# Side-chain changes in a minibinder for a Burkholderiales phosphohydrolase

The target, a phosphohydrolase from Burkholderiales: MKLLRLCTQHIRLNHPLPWNVHNEPGQLLLSKGFVLTSQDQIDALLARGMYVDQDEYEAAQKSSYAPEKRKDPFSLWGDILKRAGALLRQFHDNPQFAKDITDLSGQIHAAMQADQEVGTFEMMHGGATGYSVSHSLQTAFVASLAAERLGWSDSEKLALIRAALTMNIAMLDLQNTLATQTTPLTPAQRADIDSHPQRGRAMLEAAQVTCQDWLRTVEQHHVTVDGRDIPKDRTDISPLACMGHYTDVYLARISPRATRAAQAVNVAARDLFMKAGGADNPYAAAIIKEVGIYPPGSFVKLANGDTAVVVRKGETAVTPQVHSLISADGWAFPDSKLRDTAKPEFKVTASVPRGNVMLTLNRAKLFGYATA

The starting design, a 64-residue minibinder: SIIAEFDGFPALTLEEIDRRMAALRRRYVDGEDARRFTPAEREENRRFLEELYAFYRMLSLPWR

Predicted starting complex, target first:
Amino acid sequence: MKLLRLCTQHIRLNHPLPWNVHNEPGQLLLSKGFVLTSQDQIDALLARGMYVDQDEYEAAQKSSYAPEKRKDPFSLWGDILKRAGALLRQFHDNPQFAKDITDLSGQIHAAMQADQEVGTFEMMHGGATGYSVSHSLQTAFVASLAAERLGWSDSEKLALIRAALTMNIAMLDLQNTLATQTTPLTPAQRADIDSHPQRGRAMLEAAQVTCQDWLRTVEQHHVTVDGRDIPKDRTDISPLACMGHYTDVYLARISPRATRAAQAVNVAARDLFMKAGGADNPYAAAIIKEVGIYPPGSFVKLANGDTAVVVRKGETAVTPQVHSLISADGWAFPDSKLRDTAKPEFKVTASVPRGNVMLTLNRAKLFGYATA
Amino acid sequence: SIIAEFDGFPALTLEEIDRRMAALRRRYVDGEDARRFTPAEREENRRFLEELYAFYRMLSLPWR
């Protein structure tokens, strides 16, 4: 019996298995026709190894009973980006906005469950669209990621995603303008920024949003006390709004502007941590612990002189899993080389700006979702 | 400056962090070189170093 290892694309949630599934020694794990109803269970089984008999797999391929292929996680994020742009730009012309944002939030949550680190890569490395739409998606993703670290329920994470996607709905055009503006804020622009949480809540209410966690988060995400950021111990401010606020501030710092270069992720993380009250602020700590200082999609220099791209978390924030792309001598590797940066020869020695890396990445191949 | 000690953001072990923080504490808080600062400045330096230590220590602990 010759076994082929299965990957995410072979296993579909809520569908009968088209063949018997074995473990690496060849013992039967799941019978043909079994239905997996939990994505967490699918991910755990795939991580341990799921295998199919080659003859049985080929026989199934020759019949019209072939399994439906699952989209890879990078394709899911491509679809999400397109849809978010359409929904946010077309707010005023969409009588189904509340439902469509709710559906999109479910798609984001599901894509995160499929492969969280692909999501981080797509949010931190690439994906071109307008500033305001990209920022809204990044905020929804990072806030939900940090909320998961804090043990929030799926209901809370979904409400947070909806709120984060929409919390700047009243100033999307202004955000795009400010991203390219070289002059100080005008008094009118400052007034628009100060009023946008309340205006955003009113817009969502007019669009038939009734969820109070969603509405309250949008209303409160920019609250200050005595001209300062939300205090870490305020109990009259929604936890969702606190998470949305700190995430929004952090992402604004790492985004390039016409007036300044983006802060490096590590600088922005340190500044957020220290301004937000240090270890006593659970929101800032969760954001930093999930994003780290070498997030998926960033570039690093290794002790052996390689330039590498981060693809997955390691044991700590300072030991990511990377692929070496360029040798110390400046030559690109024909095939990228997986490195464990916990080893001294591959220890990360510096961050590398994206603009200094002149390679096009096959992102799906780096993560093992494509073979060629 | 104090932050320049950590510029470049190399991956540091807890031992390396502790060693760098001890050296900074001597220079800015309670060593001979720290006498160039007023008592109020030394207290401000001490508080800043405590927060900076907490940040780098957090990054070096396991995710889980």

The site centres on a helical stretch of the target from Asn266 to Met274, where charged Arg270 lies beside nonpolar Ala269, Phe273 and Met274. It extends across Lys289 and Ile293 to the loops at Lys313 to Val318 and around Lys347. The binder faces it with helix 1, helix 4 and a C-terminal loop. Throughout, residues numbered up to 64 belong to the binder, and higher numbers to the target.

Every structure and effect described here is predicted, and none comes from a measurement. Each mutant is compared with its parent, the best design up to that point.

## 1. Ser60His

Ser60His is predicted to strengthen binding greatly. The serine, in helix 4, only grazes target Thr316 and Val318, whereas histidine rests against Val318. Its larger ring probably covers nonpolar surface that serine cannot reach. Elsewhere, binder Pro10 gains contact with Asn266, Ala11 loses its hold on Tyr294 and Val318, and Glu16 gives up a salt bridge to Lys347. His60 is carried forward.

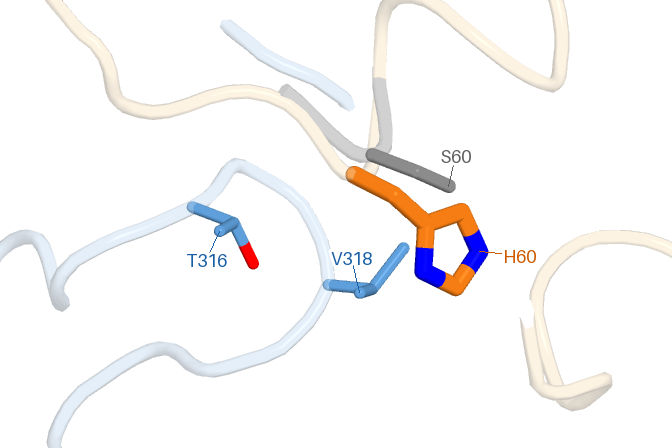
Ser60His beside target Thr316 and Val318, with the old side chain in gray, the new one in orange and target residues in blue. In every panel, a dashed line is a polar contact in that particular model; the text counts only contacts that most of the models share.

## 2. Phe48Lys + Glu51Leu

Predicted binding is improved by Phe48Lys + Glu51Leu. Both helix 4 positions lie against target Met274, before and after. Leucine plausibly suits methionine better than a charged glutamate does, while lysine's hydrocarbon stem may stand in for the lost ring. Neither mutation is tested alone, so the credit belongs to the pair, and both join the parent.

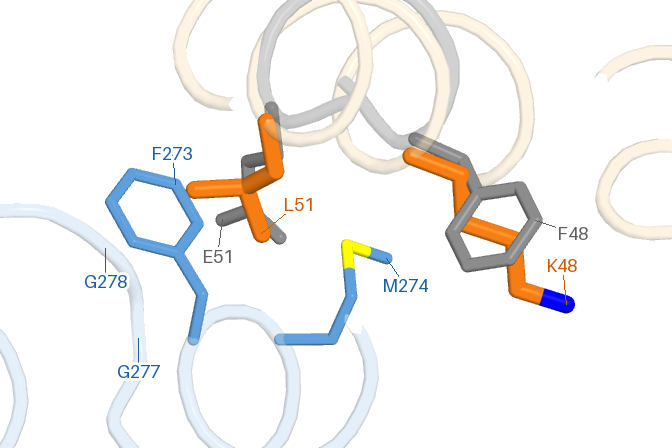
Phe48Lys + Glu51Leu with target Phe273, Met274, Gly277 and Gly278.

## 3. Phe55Leu + Leu59Gln

Phe55Leu + Leu59Gln scores below the parent and is set aside. In helix 4, Leu55 keeps the phenylalanine's contacts with target Arg270 and Phe273 but misses Ala269. Gln59 still meets Ile293 and Ala317, and trades packing against Val318 for a backbone hydrogen bond to it. The cost could come from poorer filling at 55, a polar amide in nonpolar surroundings at 59, or both.

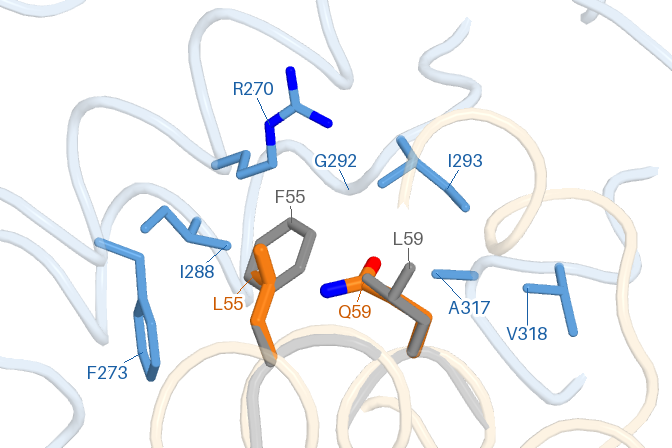
Phe55Leu + Leu59Gln near target Arg270, Phe273, Ile293 and Ala317, with the old binder overlaid on the new pose.

## 4. Ile3Ala

Ile3Ala leaves predicted binding essentially unchanged. The helix 1 isoleucine only brushes target Arg270, and alanine hydrogen-bonds to that residue through its backbone. With little packing to lose in this parent, trimming the side chain seems to cost little. The parent keeps Ile3.

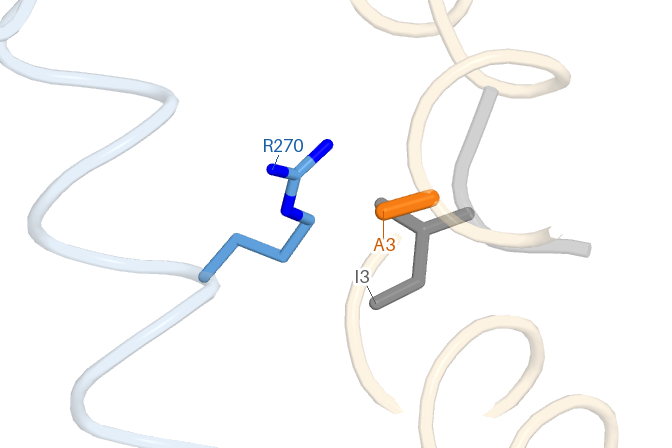
Ile3Ala next to target Arg270.

## 5. Ile2Met + Ile3Ala

The pair Ile2Met + Ile3Ala scores about level with the parent and is not kept. Position 2 makes no lasting contact with the target as either residue, and position 3 stays at the fringe of Arg270. The start of helix 1 appears to contribute little in this parent.

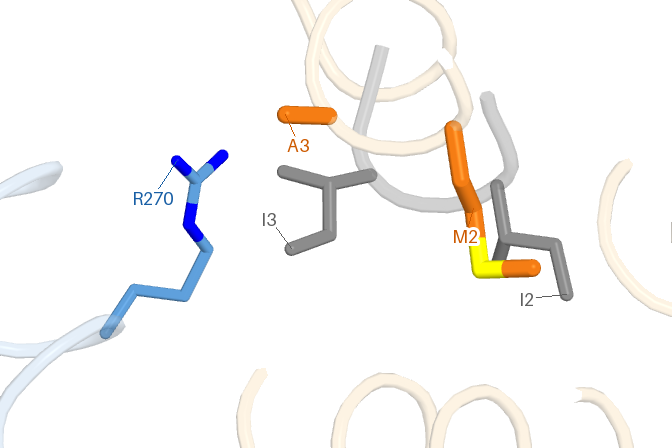
Ile2Met + Ile3Ala, shown with target Arg270.

## 6. Tyr56Glu + Pro62His

Predicted affinity is far lower with Tyr56Glu + Pro62His. Tyr56 in helix 4 lies against target Arg270, but glutamate finds no stable partner, despite its complementary charge. Loop position 62 only skims the target as either proline or histidine. Losing the aromatic ring is the likelier cause, though removing proline could also loosen the loop. Both mutations are dropped.

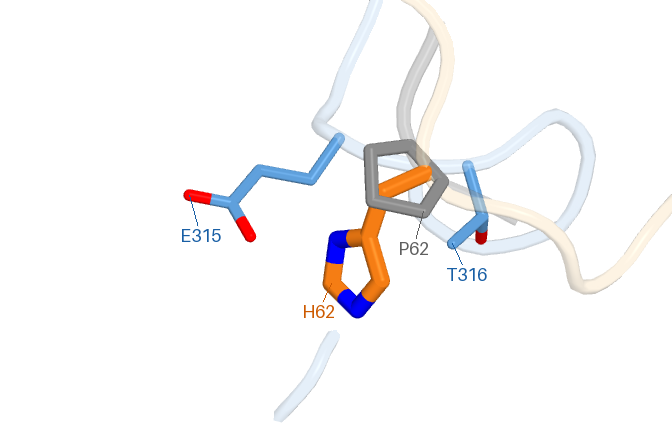
Pro62His near target Glu315 and Thr316.

## 7. Trp63Arg

Trp63Arg is predicted to be harmless, with no real gain. The tryptophan, in the binder's C-terminal loop, spreads over target Lys289, Glu290, Gly292 and much of the loop from Lys313 to Ala317. Arginine covers less and brings a like charge near Lys313, but it keeps the backbone hydrogen bond with Glu315 and adds bonds to Arg149 and the Lys289 backbone. These changes may offset one another. Trp63 stays.

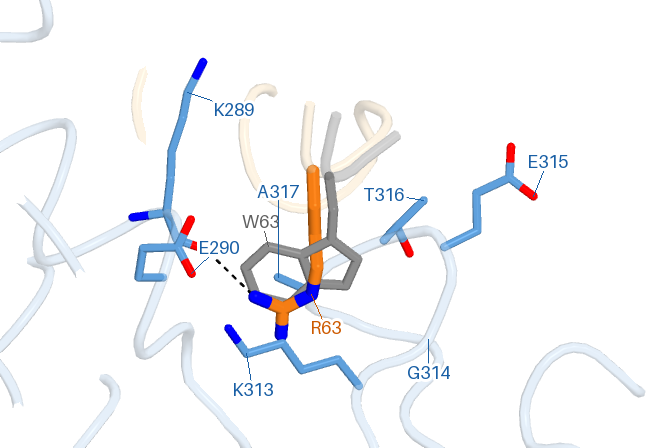
Trp63Arg among target Lys289, Glu290 and Lys313 to Ala317.

## 8. Trp63His

With Trp63His, predicted binding is about the same, and the parent stands. The smaller ring lets go of target Lys289 and Glu290 while still touching Lys313, Thr316 and Ala317. The backbone bond to Glu315 survives again, which suggests that main-chain placement matters more here than side-chain size.

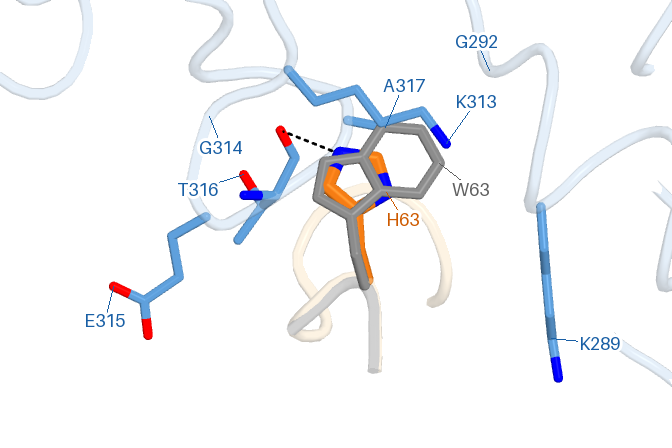
Trp63His with target Lys289, Gly292 and Lys313 to Ala317.

## 9. Leu51Tyr

Leu51Tyr is predicted to weaken binding. Tyrosine keeps leucine's contact with target Met274 and reaches on to Gly277 and Gly278. Farther away, however, binder Ala11 parts from Thr349 and Leu59 from Val318. The bulkier ring may nudge the binder out of position, so that extra local contact comes at the expense of the overall fit. Leucine is retained.

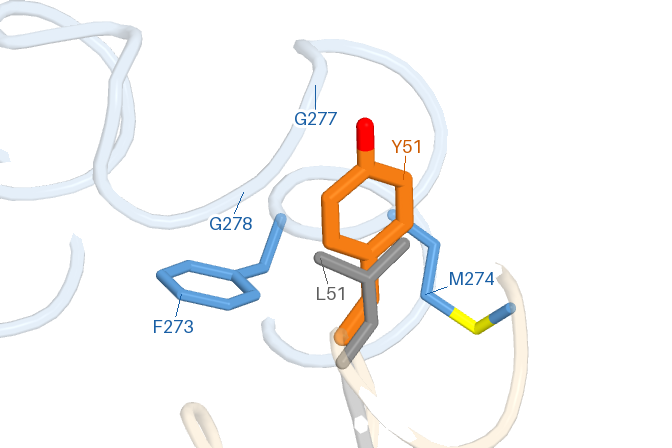
Leu51Tyr beside target Phe273, Met274, Gly277 and Gly278.

## 10. Phe6Thr

Phe6Thr scores above the parent. The helix 1 phenylalanine has no consistent contact with the target, whereas threonine hydrogen-bonds to Arg270. Binder Ile3 also settles against Arg270 and Met274. A small hydroxyl-bearing side chain seems both to give the arginine a partner and to let helix 1 sit closer. This mutant becomes the parent.

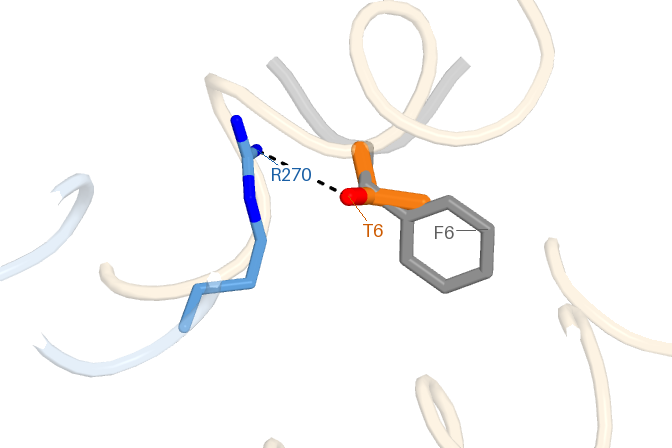
Phe6Thr next to target Arg270.

## 11. Arg64Ala

Arg64Ala makes no appreciable difference to predicted affinity. The binder's last residue has only glancing contact with target Arg149 in either form, so its long, charged side chain appears dispensable. The parent is unchanged.

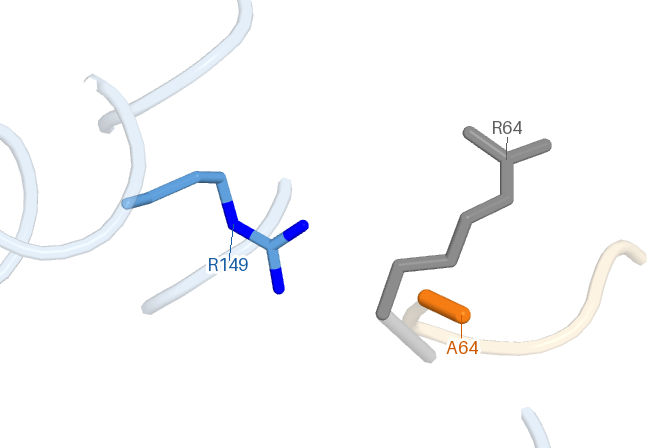
Arg64Ala near target Arg149.

## 12. Leu61Glu + Trp63Arg

Together, Leu61Glu + Trp63Arg are predicted to be neutral, and neither is adopted. Leu61 hardly reaches the target loop, while Glu61 forms a salt bridge with Lys289. Arg63 keeps the backbone bond to Glu315 but again sits near positive Lys313. A salt bridge at the edge of an interface competes with water, which may be why this one brings no net benefit.

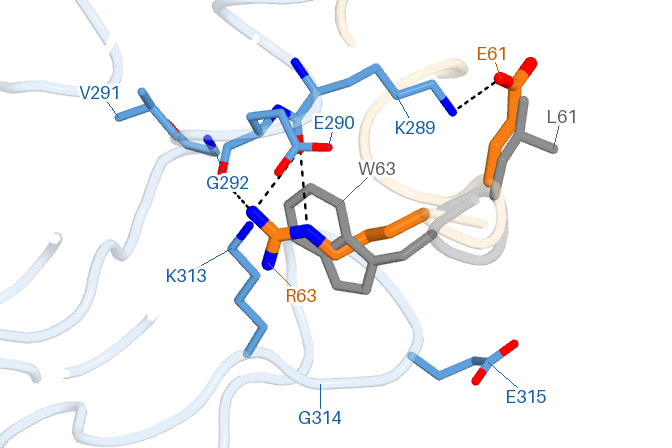
Leu61Glu + Trp63Arg with target Lys289 to Gly292 and Lys313 to Glu315.

## 13. Arg64Lys

Predicted binding holds steady with Arg64Lys. Lysine preserves the charge but loses even the faint contact with target Arg149. As with alanine, the result suggests that the interface depends little on this side chain. Arg64 remains.

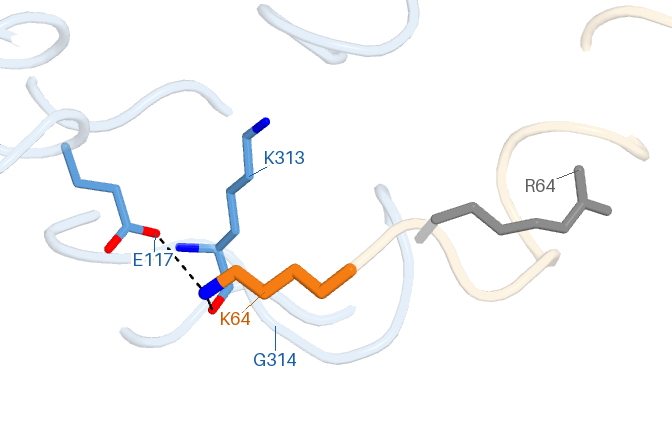
Arg64Lys with target Glu117, Lys313 and Gly314, the old binder superimposed on the new pose.

## 14. Phe55Val + Leu61Phe

Phe55Val + Leu61Phe is predicted to be very harmful. Valine still touches target Arg270 and Phe273 but, like leucine earlier, falls short of Ala269. Binder Leu59 and Ala11 also lose backbone hydrogen bonds to Ala317 and Lys347, respectively. Position 61 goes from marginal contact to none that lasts. Suspicion falls mainly on the short, branched valine, although the pair does not isolate it. Neither mutation is kept.

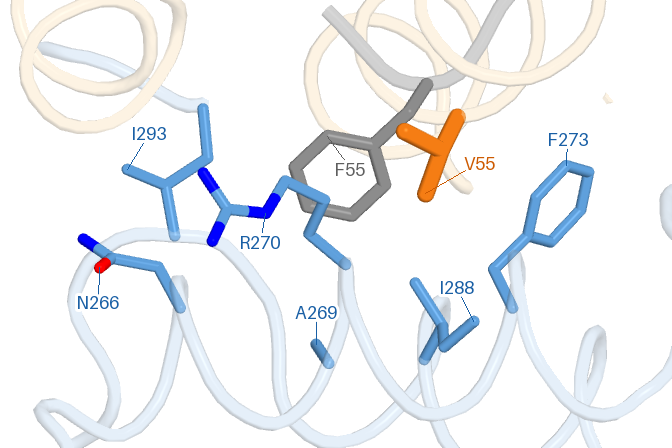
Phe55Val among target Asn266, Ala269, Arg270, Phe273, Ile288 and Ile293.

## 15. Thr6Asp + Trp63Arg

Thr6Asp + Trp63Arg reduces predicted binding, so the parent stands. Aspartate forms a salt bridge with target Arg270, where threonine made a hydrogen bond, but binder Asp7 loses its own salt bridge to that arginine and Ile3 disengages from it. Arg63 behaves much as it did in mutant 7, where it was neutral. That points to Asp6, which may compete with its neighbour for the same positive charge.

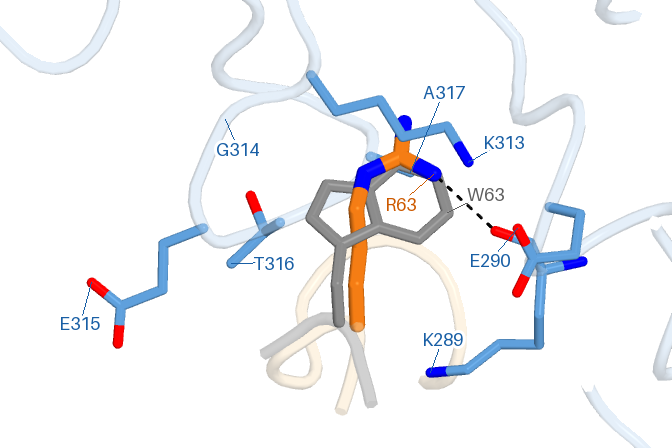
Trp63Arg beside target Lys289, Glu290 and Lys313 to Ala317.

## 16. Tyr56Ile

Predicted affinity is lower for Tyr56Ile. In this parent, tyrosine both leans on target Arg270 and hydrogen-bonds to it, and isoleucine does neither. Since glutamate also lost contact here, neither charge nor hydrophobicity alone seems to replace the reach of a hydroxyl-tipped ring. Tyr56 stays.

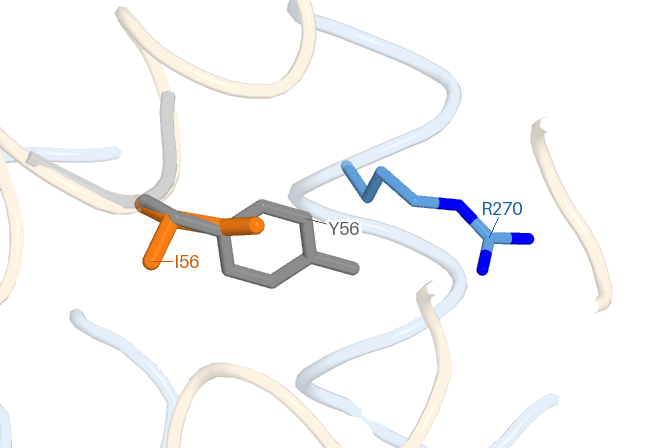
Tyr56Ile with target Arg270.

## 17. Phe55Asp

Phe55Asp scores far below the parent and is discarded. Phenylalanine nestles among target Ala269, Arg270 and Phe273, but the aspartate mutant cannot be placed reliably on the target, so its contacts are unknown. A short, charged side chain would presumably leave this largely nonpolar space unfilled and be costly to bury.

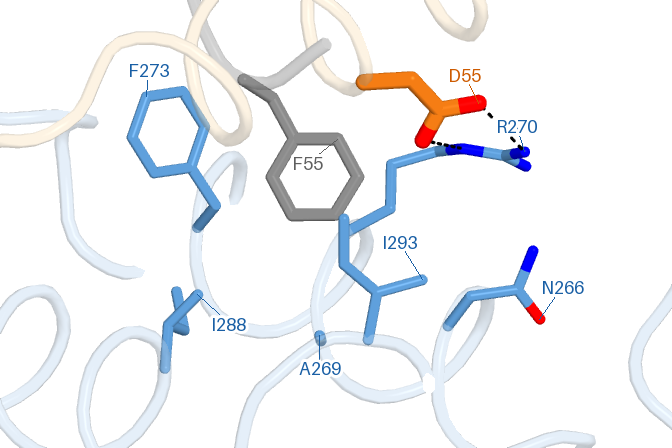
Phe55Asp, shown with target Asn266, Ala269, Arg270, Phe273, Ile288 and Ile293.

## What this target wants from a binder

The best design overall is mutant 10: SIIAETDGFPALTLEEIDRRMAALRRRYVDGEDARRFTPAEREENRRKLELLYAFYRMLHLPWR

It differs from the start by Phe6Thr + Phe48Lys + Glu51Leu + Ser60His. Its predicted binding is far better than the starting design's, and its interface is modelled with confidence.

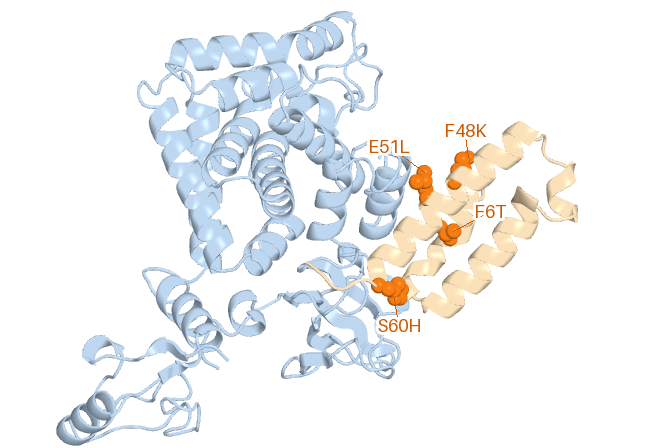
The final complex, with the target in pale blue, the binder in pale orange and the side chains that differ from the start as orange spheres.

The predictions favor an interface carried by helix 4. Phe55 fills the space by target Ala269, Arg270 and Phe273, Leu59 lies against Ile293 and Ala317, and His60 reaches Val318. Around target Met274, they favor Lys48 and Leu51 as a pair, alongside Leu52.

Target Arg270 is the polar hub. In the best model it takes hydrogen bonds from binder Thr6, Tyr56 and the Ile3 backbone, and a salt bridge from Asp7. A small, neutral, polar residue at 6 and tyrosine at 56 are preferred. The binder's tail is more forgiving: tryptophan, histidine and arginine at 63 all keep the backbone bond to target Glu315, and the side chain at 64 matters little.

The predictions argue against shrinking or charging position 55, removing the ring at 56, enlarging Leu51 to tyrosine, and placing a second acid at 6 beside Asp7. They favor new contacts that leave the packing of Phe55 and the network around Arg270 intact.